Editing a nanobody against a Bacillota PC4 domain protein

The surface that the nanobody covered combined strands and a helix of its target, a transcriptional coactivator p15 (PC4) C-terminal domain-containing protein from Bacillota. It offered an accessible strand backbone, a hydrophobic patch and several charged side chains. All structures and binding effects described here were computed, and none was measured.

Target sequence: MADFSFEIVEHLGVLGSPNNGWTKELNRVSYNGAPAKFDIRGWNEDHSRMTKGITLSIDEFNALRELIK

Starting nanobody: QVQLVESGGGLVQPGGSLRLSCAASGFKDSFGTMGWFRQDPGKEREFVAALLVVLDRTAYADSVKGRFTISRDNAKNTLYLQMNNPKPEDTAVYYCARAKSFVDLIRGINIDYWGQGTQVTVSS

Co-folded model of the target and the binder:
């Protein structure tokens, strides 16, 4: 039994076209029951599998938004 | 227990105003993609307005643009629909909805939660 779990609680956007069934996305994701964070990574078509990626706190996400506006 | 409960419906005169509320409870966090739909008897539910809170992004059906405004009170976890200058054709049961995807919400698909509805009647 794997100890790892995740839940995509909100889909915020697609960052690119599908590549071989995988799409980079921005979501809010809860890992192992923790409060959801902003998450950038690749996902397969039914969101059952993920690539390596990065999470951002709300403060880090807001800082990113300021840098790119 | 996750719940969406609408209130604020009733009878309103054309050209008046009415504000609908949707209280959300039982959710893990205060963020979310939420919206309003409406339904005439015997017809499909129709998209009215959507709000993606974390990105402050809104969308409106063409029939209500400029008259209705969606907003949210983060402190109360409550979604609002301000209905200004209502018309008889706005008469319907109004439903609150929550989804994971803003685009899906607008399309009325993959909706996670629906409220029970509140009746709005615009008299002539």
């Amino acid at each position: 039994m794997a100890d790892f779990s995740f839940e995509i609680v909100e889909h915020l956007g697609v960052l690119g076209s599908p590549n071989n069934g995988w799409t980079k996305e921005l979501n809010r994701v809860s890992y192992n029951g923790a409060p959801a964070k902003f998450d950038i990574r690749g996902w397969n078509e039914d969101h059952s599998r993920m690539t390596k990626g990065i999470t951002l706190s709300i403060d880090e996400f807001n800082a990113l938004r300021e840098l790119i506006k | 227990q996750v719940q969406l409960v609408e209130s604020g419906g009733g009878l309103v005169q054309p050209g008046g105003s009415l504000r609908l509320s949707c209280a959300a409870s039982g959710f893990k966090d205060s963020f979310g993609t939420m919206g309003w739909f409406r339904q005439d008897p015997g017809k499909e539910r129709e998209f009215v307005a959507a709000l993606l809170v974390v990105l402050d992004r809104t969308a409106y059906a063409d029939s209500v643009k400029g008259r209705f405004t969606i907003s949210r009170d983060n402190a109360k976890n409550t979604l609002y629909l301000q209905m200004n200058n209502p018309k008889p054709e706005d008469t319907a049961v109004y439903y609150c909805a929550r989804a994971k995807s803003f685009v899906d919400l607008i399309r009325g698909i993959n909706i996670d939660y629906w409220g029970q509805g509140t009746q709005v009647t615009v008299s002539s």

Numbering runs sequentially along each chain, with no antibody scheme, and edits always refer to the binder. At the start, the binder's CDR1 loop formed a salt bridge from D29 to target R28, set F31 against target R28 and I58, and hydrogen-bonded to target E10 through T33. In CDR2, L52, V54 and L55 covered target L12, F38 and F61. In CDR3, K100 paired its backbone with that of target H11. Each trial was built on the running best and compared with it.

Trial 1 was L52I/R57K, and its predicted effect was to strengthen binding. In CDR2, leucine 52 had rested against target L12, whereas isoleucine only grazed target E10 and L12. Neither residue at 57 made a lasting contact. Nearby, binder L55 gained a backbone hydrogen bond to target R65, so the loop may have settled differently, but the edited residues' own contacts did not explain the gain. Both edits were kept.

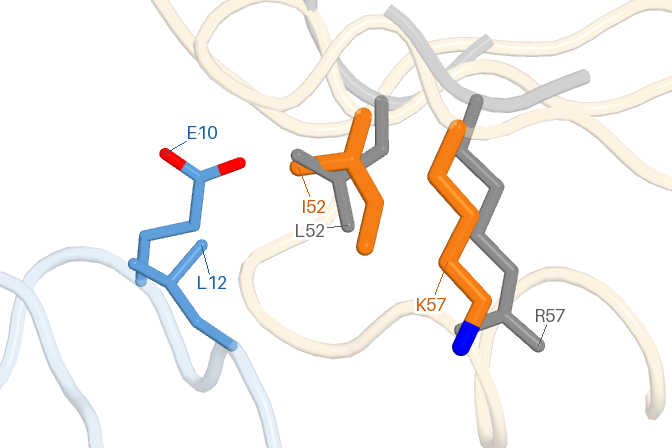
L52I/R57K near target E10 and L12, with old side chains in gray, new ones in orange and target residues in blue. These views use one predicted model apiece and draw its polar contacts as dashes; the text follows the consensus of the predictions, so the two can differ.

Following F31L/V54S in trial 2, predicted binding was enhanced. In CDR1, phenylalanine 31 had by now been touching only target R28, while the smaller, more flexible leucine also reached target F38 and I58. Serine 54 gave up valine's contacts with target L12 and R28, but retained target F38 and the backbone hydrogen bond to target R65. Trimming both side chains may have let the two loops share the hydrophobic patch more comfortably. This pair joined the running best.

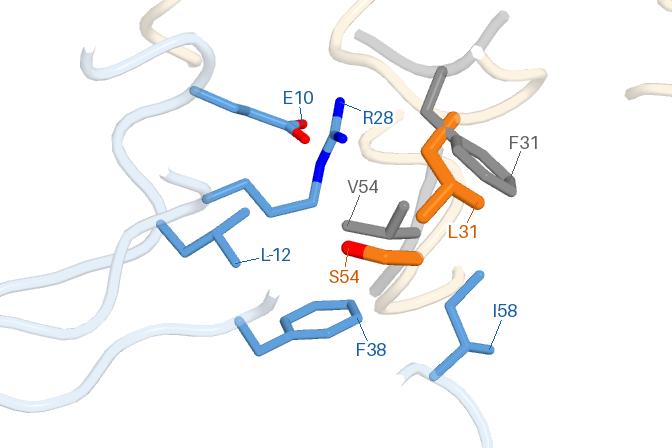
F31L/V54S with target E10, L12, R28, F38 and I58.

For I52V/L55I in trial 3, the takeaway was that modelled binding deteriorated. Valine 52 touched the target as lightly as isoleucine had. Isoleucine 55 kept leucine's contacts with target F61 and R65 and added target F38, but binder L31 lost F38, and binder S54 traded its bond to target R65 for one to target E10. Isoleucine branches next to the backbone, which may have displaced these neighbours. The pair was dropped.

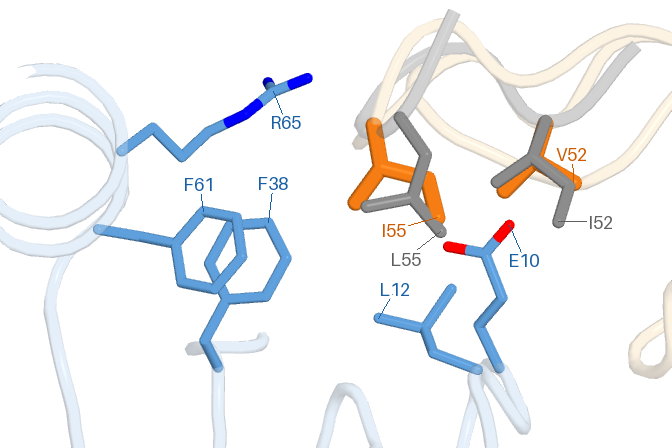
I52V/L55I with target E10, L12, F38, F61 and R65.

According to the prediction, L55I/V103L in trial 4 made the binder far worse at holding the target. Leucine 55 had lain against target F61, while valine 103 in CDR3 had no regular partner. The variant could not be placed reliably on the target, so its contacts offered no explanation, and it was set aside.

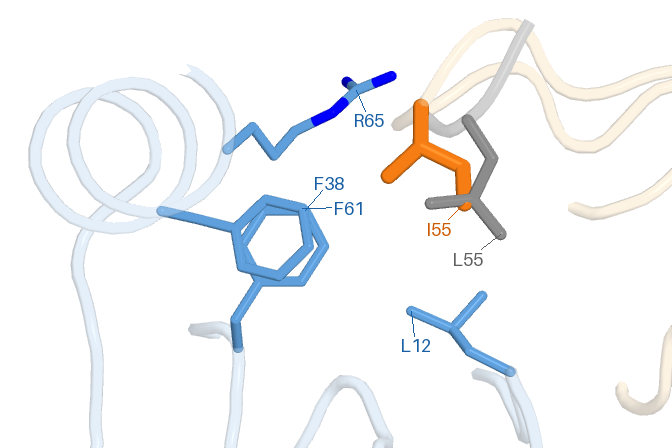
L55I with target L12, F38, F61 and R65.

Trial 5, K28S/L55I, was predicted to weaken binding. Serine 28 in CDR1 lost lysine's faint contact with target G33. Isoleucine 55 again picked up target F38 while binder L31 lost it. The repeated exchange suggested that the two side chains competed for the same aromatic ring. The running best stayed unchanged.

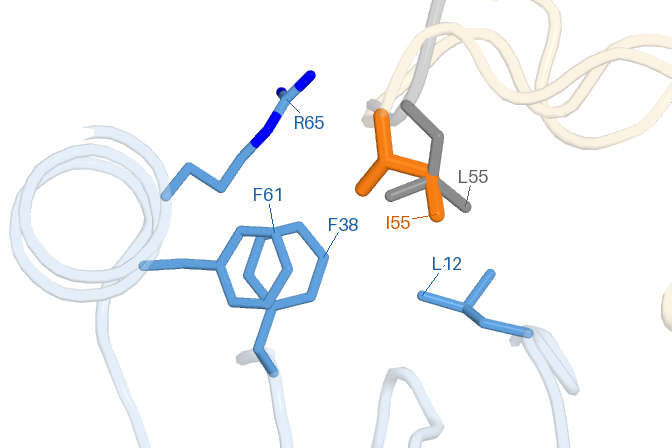
L55I beside target L12, F38, F61 and R65.

After D29A/G32A in trial 6, computed binding was greatly reduced. Alanine 29 could not replace aspartate's salt bridge to target R28. Glycine 32 had just brushed target E10 and R28, and an added methyl group could have crowded them or restricted the bend of CDR1. No dependable pose emerged to separate these possibilities, and neither edit was kept.

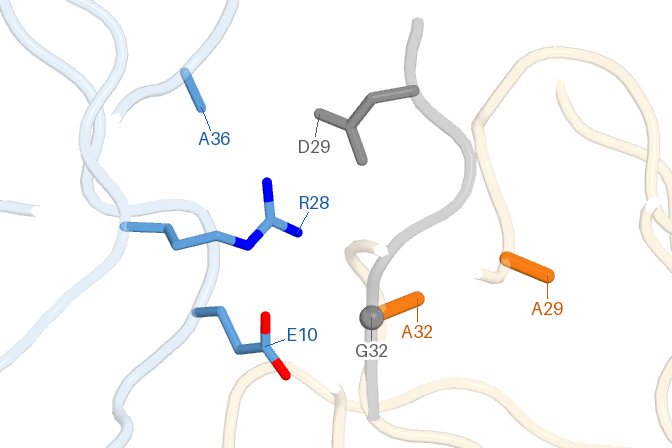
D29A/G32A, overlaid on the earlier design's pose, with target E10, R28 and A36.

The takeaway from I52F/L55A in trial 7 was a sharp deterioration in predicted binding. The edits put a bulky ring where isoleucine had skimmed target E10 and L12, and removed most of the side chain that covered target F61. Crowding at one site or a cavity at the other was plausible, though the binding pose was too uncertain to tell. The variant was discarded.

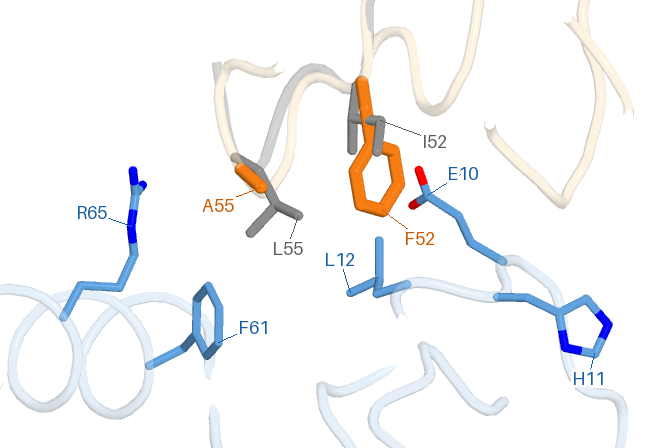
I52F/L55A, overlaid on the earlier design's pose, with target E10, H11, L12, F61 and R65.

In trial 8, the prediction had K100V/S101Y making the binder much worse at holding the target. In CDR3, lysine 100 had lain along target V9 and paired backbones with target H11, which serine 101 also touched. A short branched residue followed by a large ring may have disturbed that close approach, but the variant had no trustworthy pose to show it. It was not carried forward.

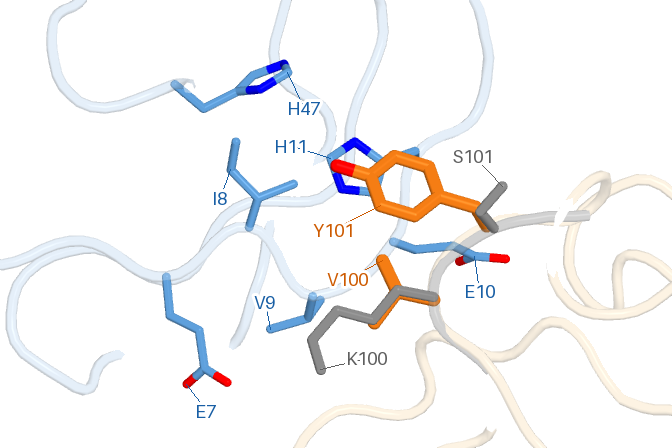
K100V/S101Y, overlaid on the earlier design's pose, with target E7 through H11 and H47.

Trial 9, I52L/S54V, restored two starting residues, and its modelled effect was to weaken binding. Leucine 52 and valine 54 both regained their packing against target L12, but binder L31 lost target I58. More hydrophobic contact in CDR2 seemed to come at the expense of CDR1. Both reversions were dropped.

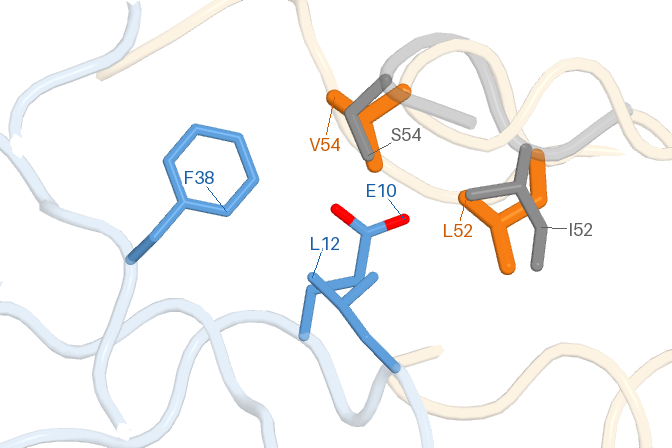
I52L/S54V with target E10, L12 and F38.

Following K28S/K100H in trial 10, predicted binding fell steeply, and no reliable pose was found. Lysine 28 had only grazed target G33, whereas lysine 100 had sat against target V9 and H11, making it the likelier source of the loss. Its long, flexible chain may have followed the target strand better than either histidine or valine could. The running best was retained.

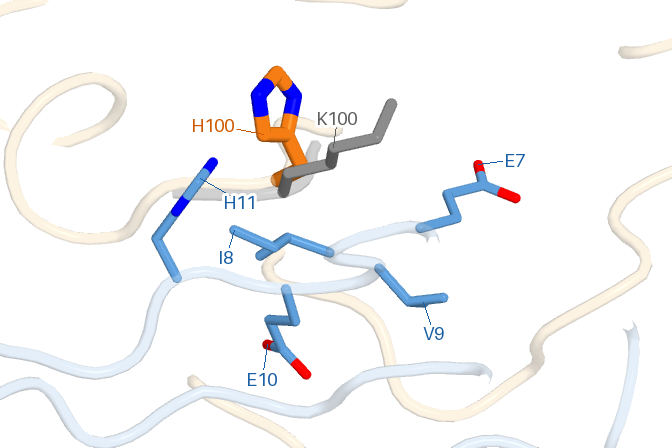
K100H with target E7, I8, V9, E10 and H11.

With L31I/F102L in trial 11, the takeaway was that computed binding held about steady. Isoleucine 31 matched leucine's packing against target R28, F38 and I58 and added a backbone hydrogen bond to R28. In CDR3, leucine 102 lost phenylalanine's slight contact with target H11. Position 31 appeared to accept either aliphatic shape, but the pair was not adopted.

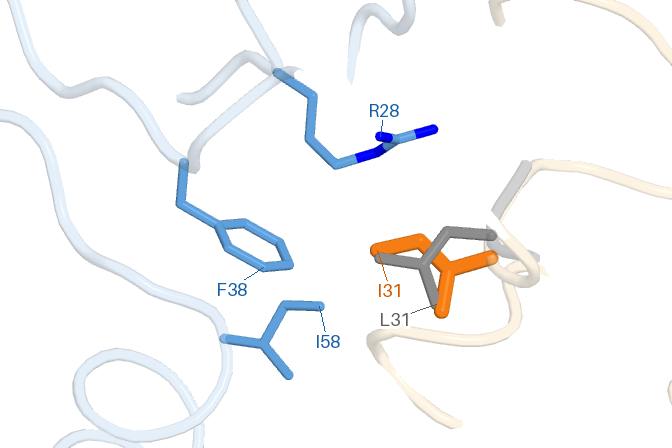
L31I with target R28, F38 and I58.

According to the prediction, T33L/L55D in trial 12 left the binder far worse at holding the target. Leucine 33 lacked the hydroxyl with which threonine had hydrogen-bonded to target E10. Aspartate 55 put a charge where leucine had covered target F61, a likely penalty even with target R65 nearby. These remained inferences, since the variant found no convincing pose. It was discarded.

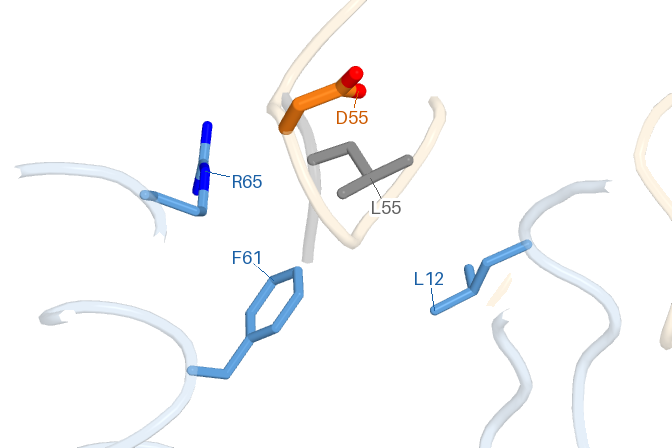
L55D, overlaid on the earlier design's pose, with target L12, F61 and R65.

In trial 13, the predicted effect of I52V/I109T was to strengthen binding. Valine 52 grazed target E10 and L12 just as isoleucine had, and neither residue at 109 in CDR3 engaged the target consistently. The contacts did not account for the improvement, although it suggested that L55I had been the costly edit in trial 3. This variant became the running best.

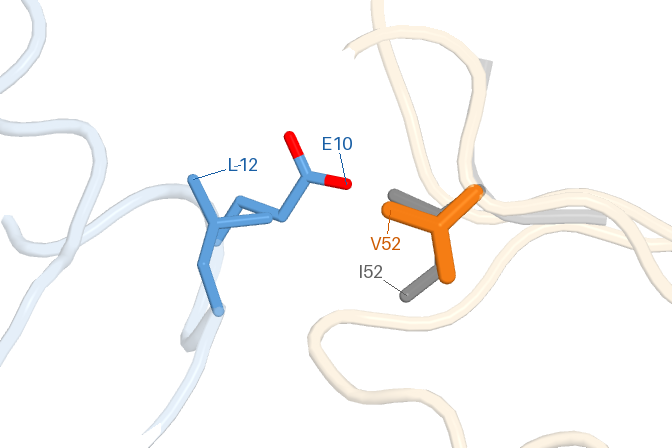
I52V with target E10 and L12.

Following L55I/V103L in trial 14, now on the updated running best, modelled binding was greatly reduced. Leucine 55 had been covering target L12 and F61, and isoleucine exchanged L12 for target F38. Binder L31 lost target R28 and F38, and binder S54 again switched its hydrogen bond from target R65 to E10. Position 103 stayed out of steady contact, so the evidence pointed once more to isoleucine 55 unsettling its neighbours. The pair was dropped.

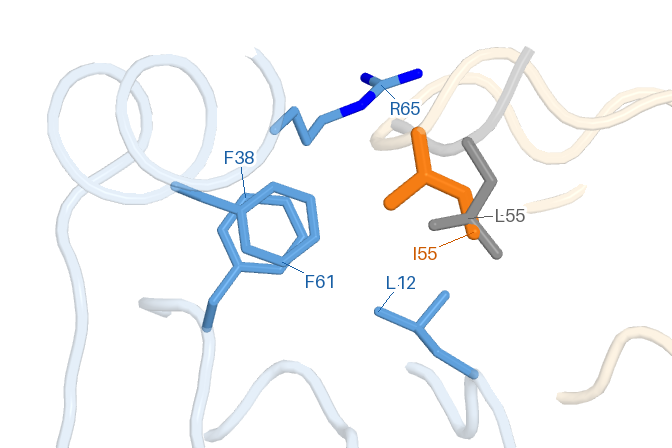
L55I among target L12, F38, F61 and R65.

For L31Q/S54W in trial 15, the takeaway was that predicted binding deteriorated. Polar glutamine 31 left target R28, F38 and I58 and barely reached target E10. Tryptophan 54 spread across those three vacated residues and target L12, while binder L55 lost target F61. One large ring apparently did not make up for two well-seated leucines. Neither edit was kept.

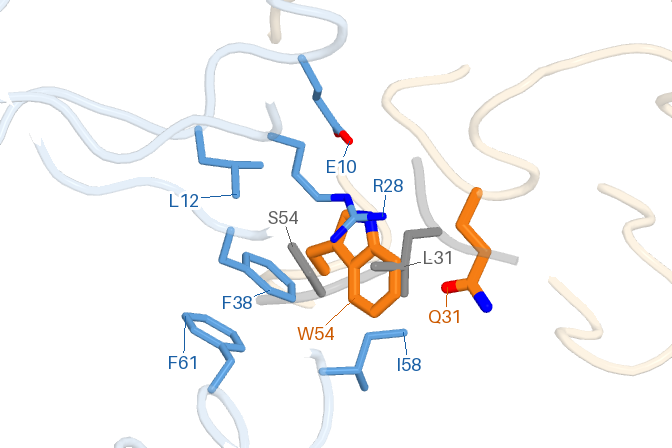
L31Q/S54W with target E10, L12, R28, F38, I58 and F61.

According to the prediction, K28S/F102L in trial 16 made the binder better at holding the target. Lysine 28 had by then been hydrogen-bonding to the backbone of target G33, and serine gave that up. Neither residue at 102 held a steady contact, so the interface did not explain the gain. The result did suggest that K28S had not caused the losses in trials 5 and 10. Both edits entered the running best.

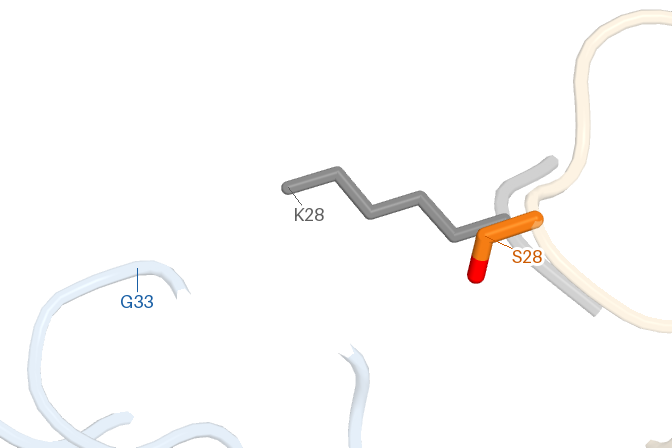
K28S with target G33.

Trial 17, S54I/L102F, was predicted to weaken binding. Isoleucine 54 added target L12 and F61 to serine's contacts, while position 102 remained without a steady partner. However, binder L55 lost target F61 and its hydrogen bond to target R65, and binder D56 lost the salt bridge it had been making to R65. As with valine and tryptophan, a larger residue at 54 seemed to gain contacts at its neighbours' expense. The pair was dropped.

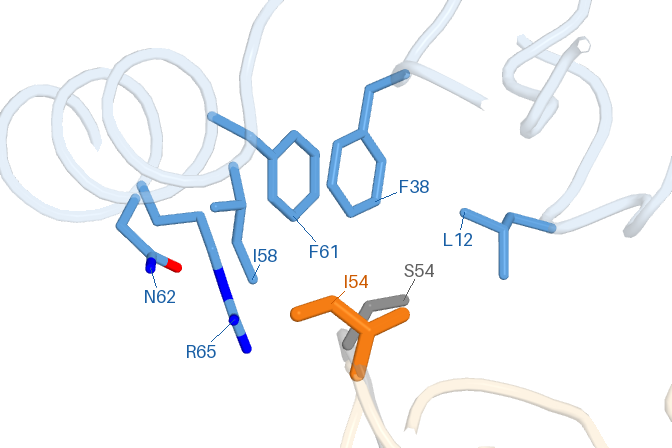
S54I with target L12, F38, I58, F61, N62 and R65.

The best design overall came from trial 16 and carried K28S/F31L/L52V/V54S/R57K/F102L/I109T. It was predicted to bind far better than the start, with a confidently modelled interface.

Final nanobody: QVQLVESGGGLVQPGGSLRLSCAASGFSDSLGTMGWFRQDPGKEREFVAALVVSLDKTAYADSVKGRFTISRDNAKNTLYLQMNNPKPEDTAVYYCARAKSLVDLIRGTNIDYWGQGTQVTVSS

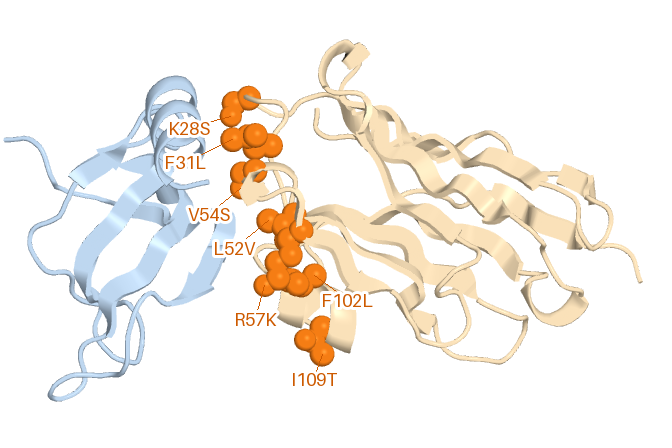
The whole final complex, with the target in pale blue, the binder in pale orange and side chains that differ from the start as orange spheres.

The predictions favored a binder that shared the target's hydrophobic patch among modest side chains: leucine, or perhaps isoleucine, at 31 against target R28, F38 and I58, and leucine at 55 against target L12 and F61. Small residues suited the neighbouring sites, with valine at 52 and serine at 54. Polar anchors surrounded this patch. Binder D29 and D56 formed salt bridges with target R28 and R65, binder T33 hydrogen-bonded to target E10, the backbones of binder S54 and L55 bonded to target R65, and binder K100 paired backbones with target H11.

The predictions argued against isoleucine, alanine or aspartate at 55, bulk at 52 or 54, glutamine at 31, and replacing D29, T33 or K100. Because edits always came in pairs, these single-position preferences remained inferences. The most consistent lesson was to avoid side chains that gained contacts by taking them from a neighbour.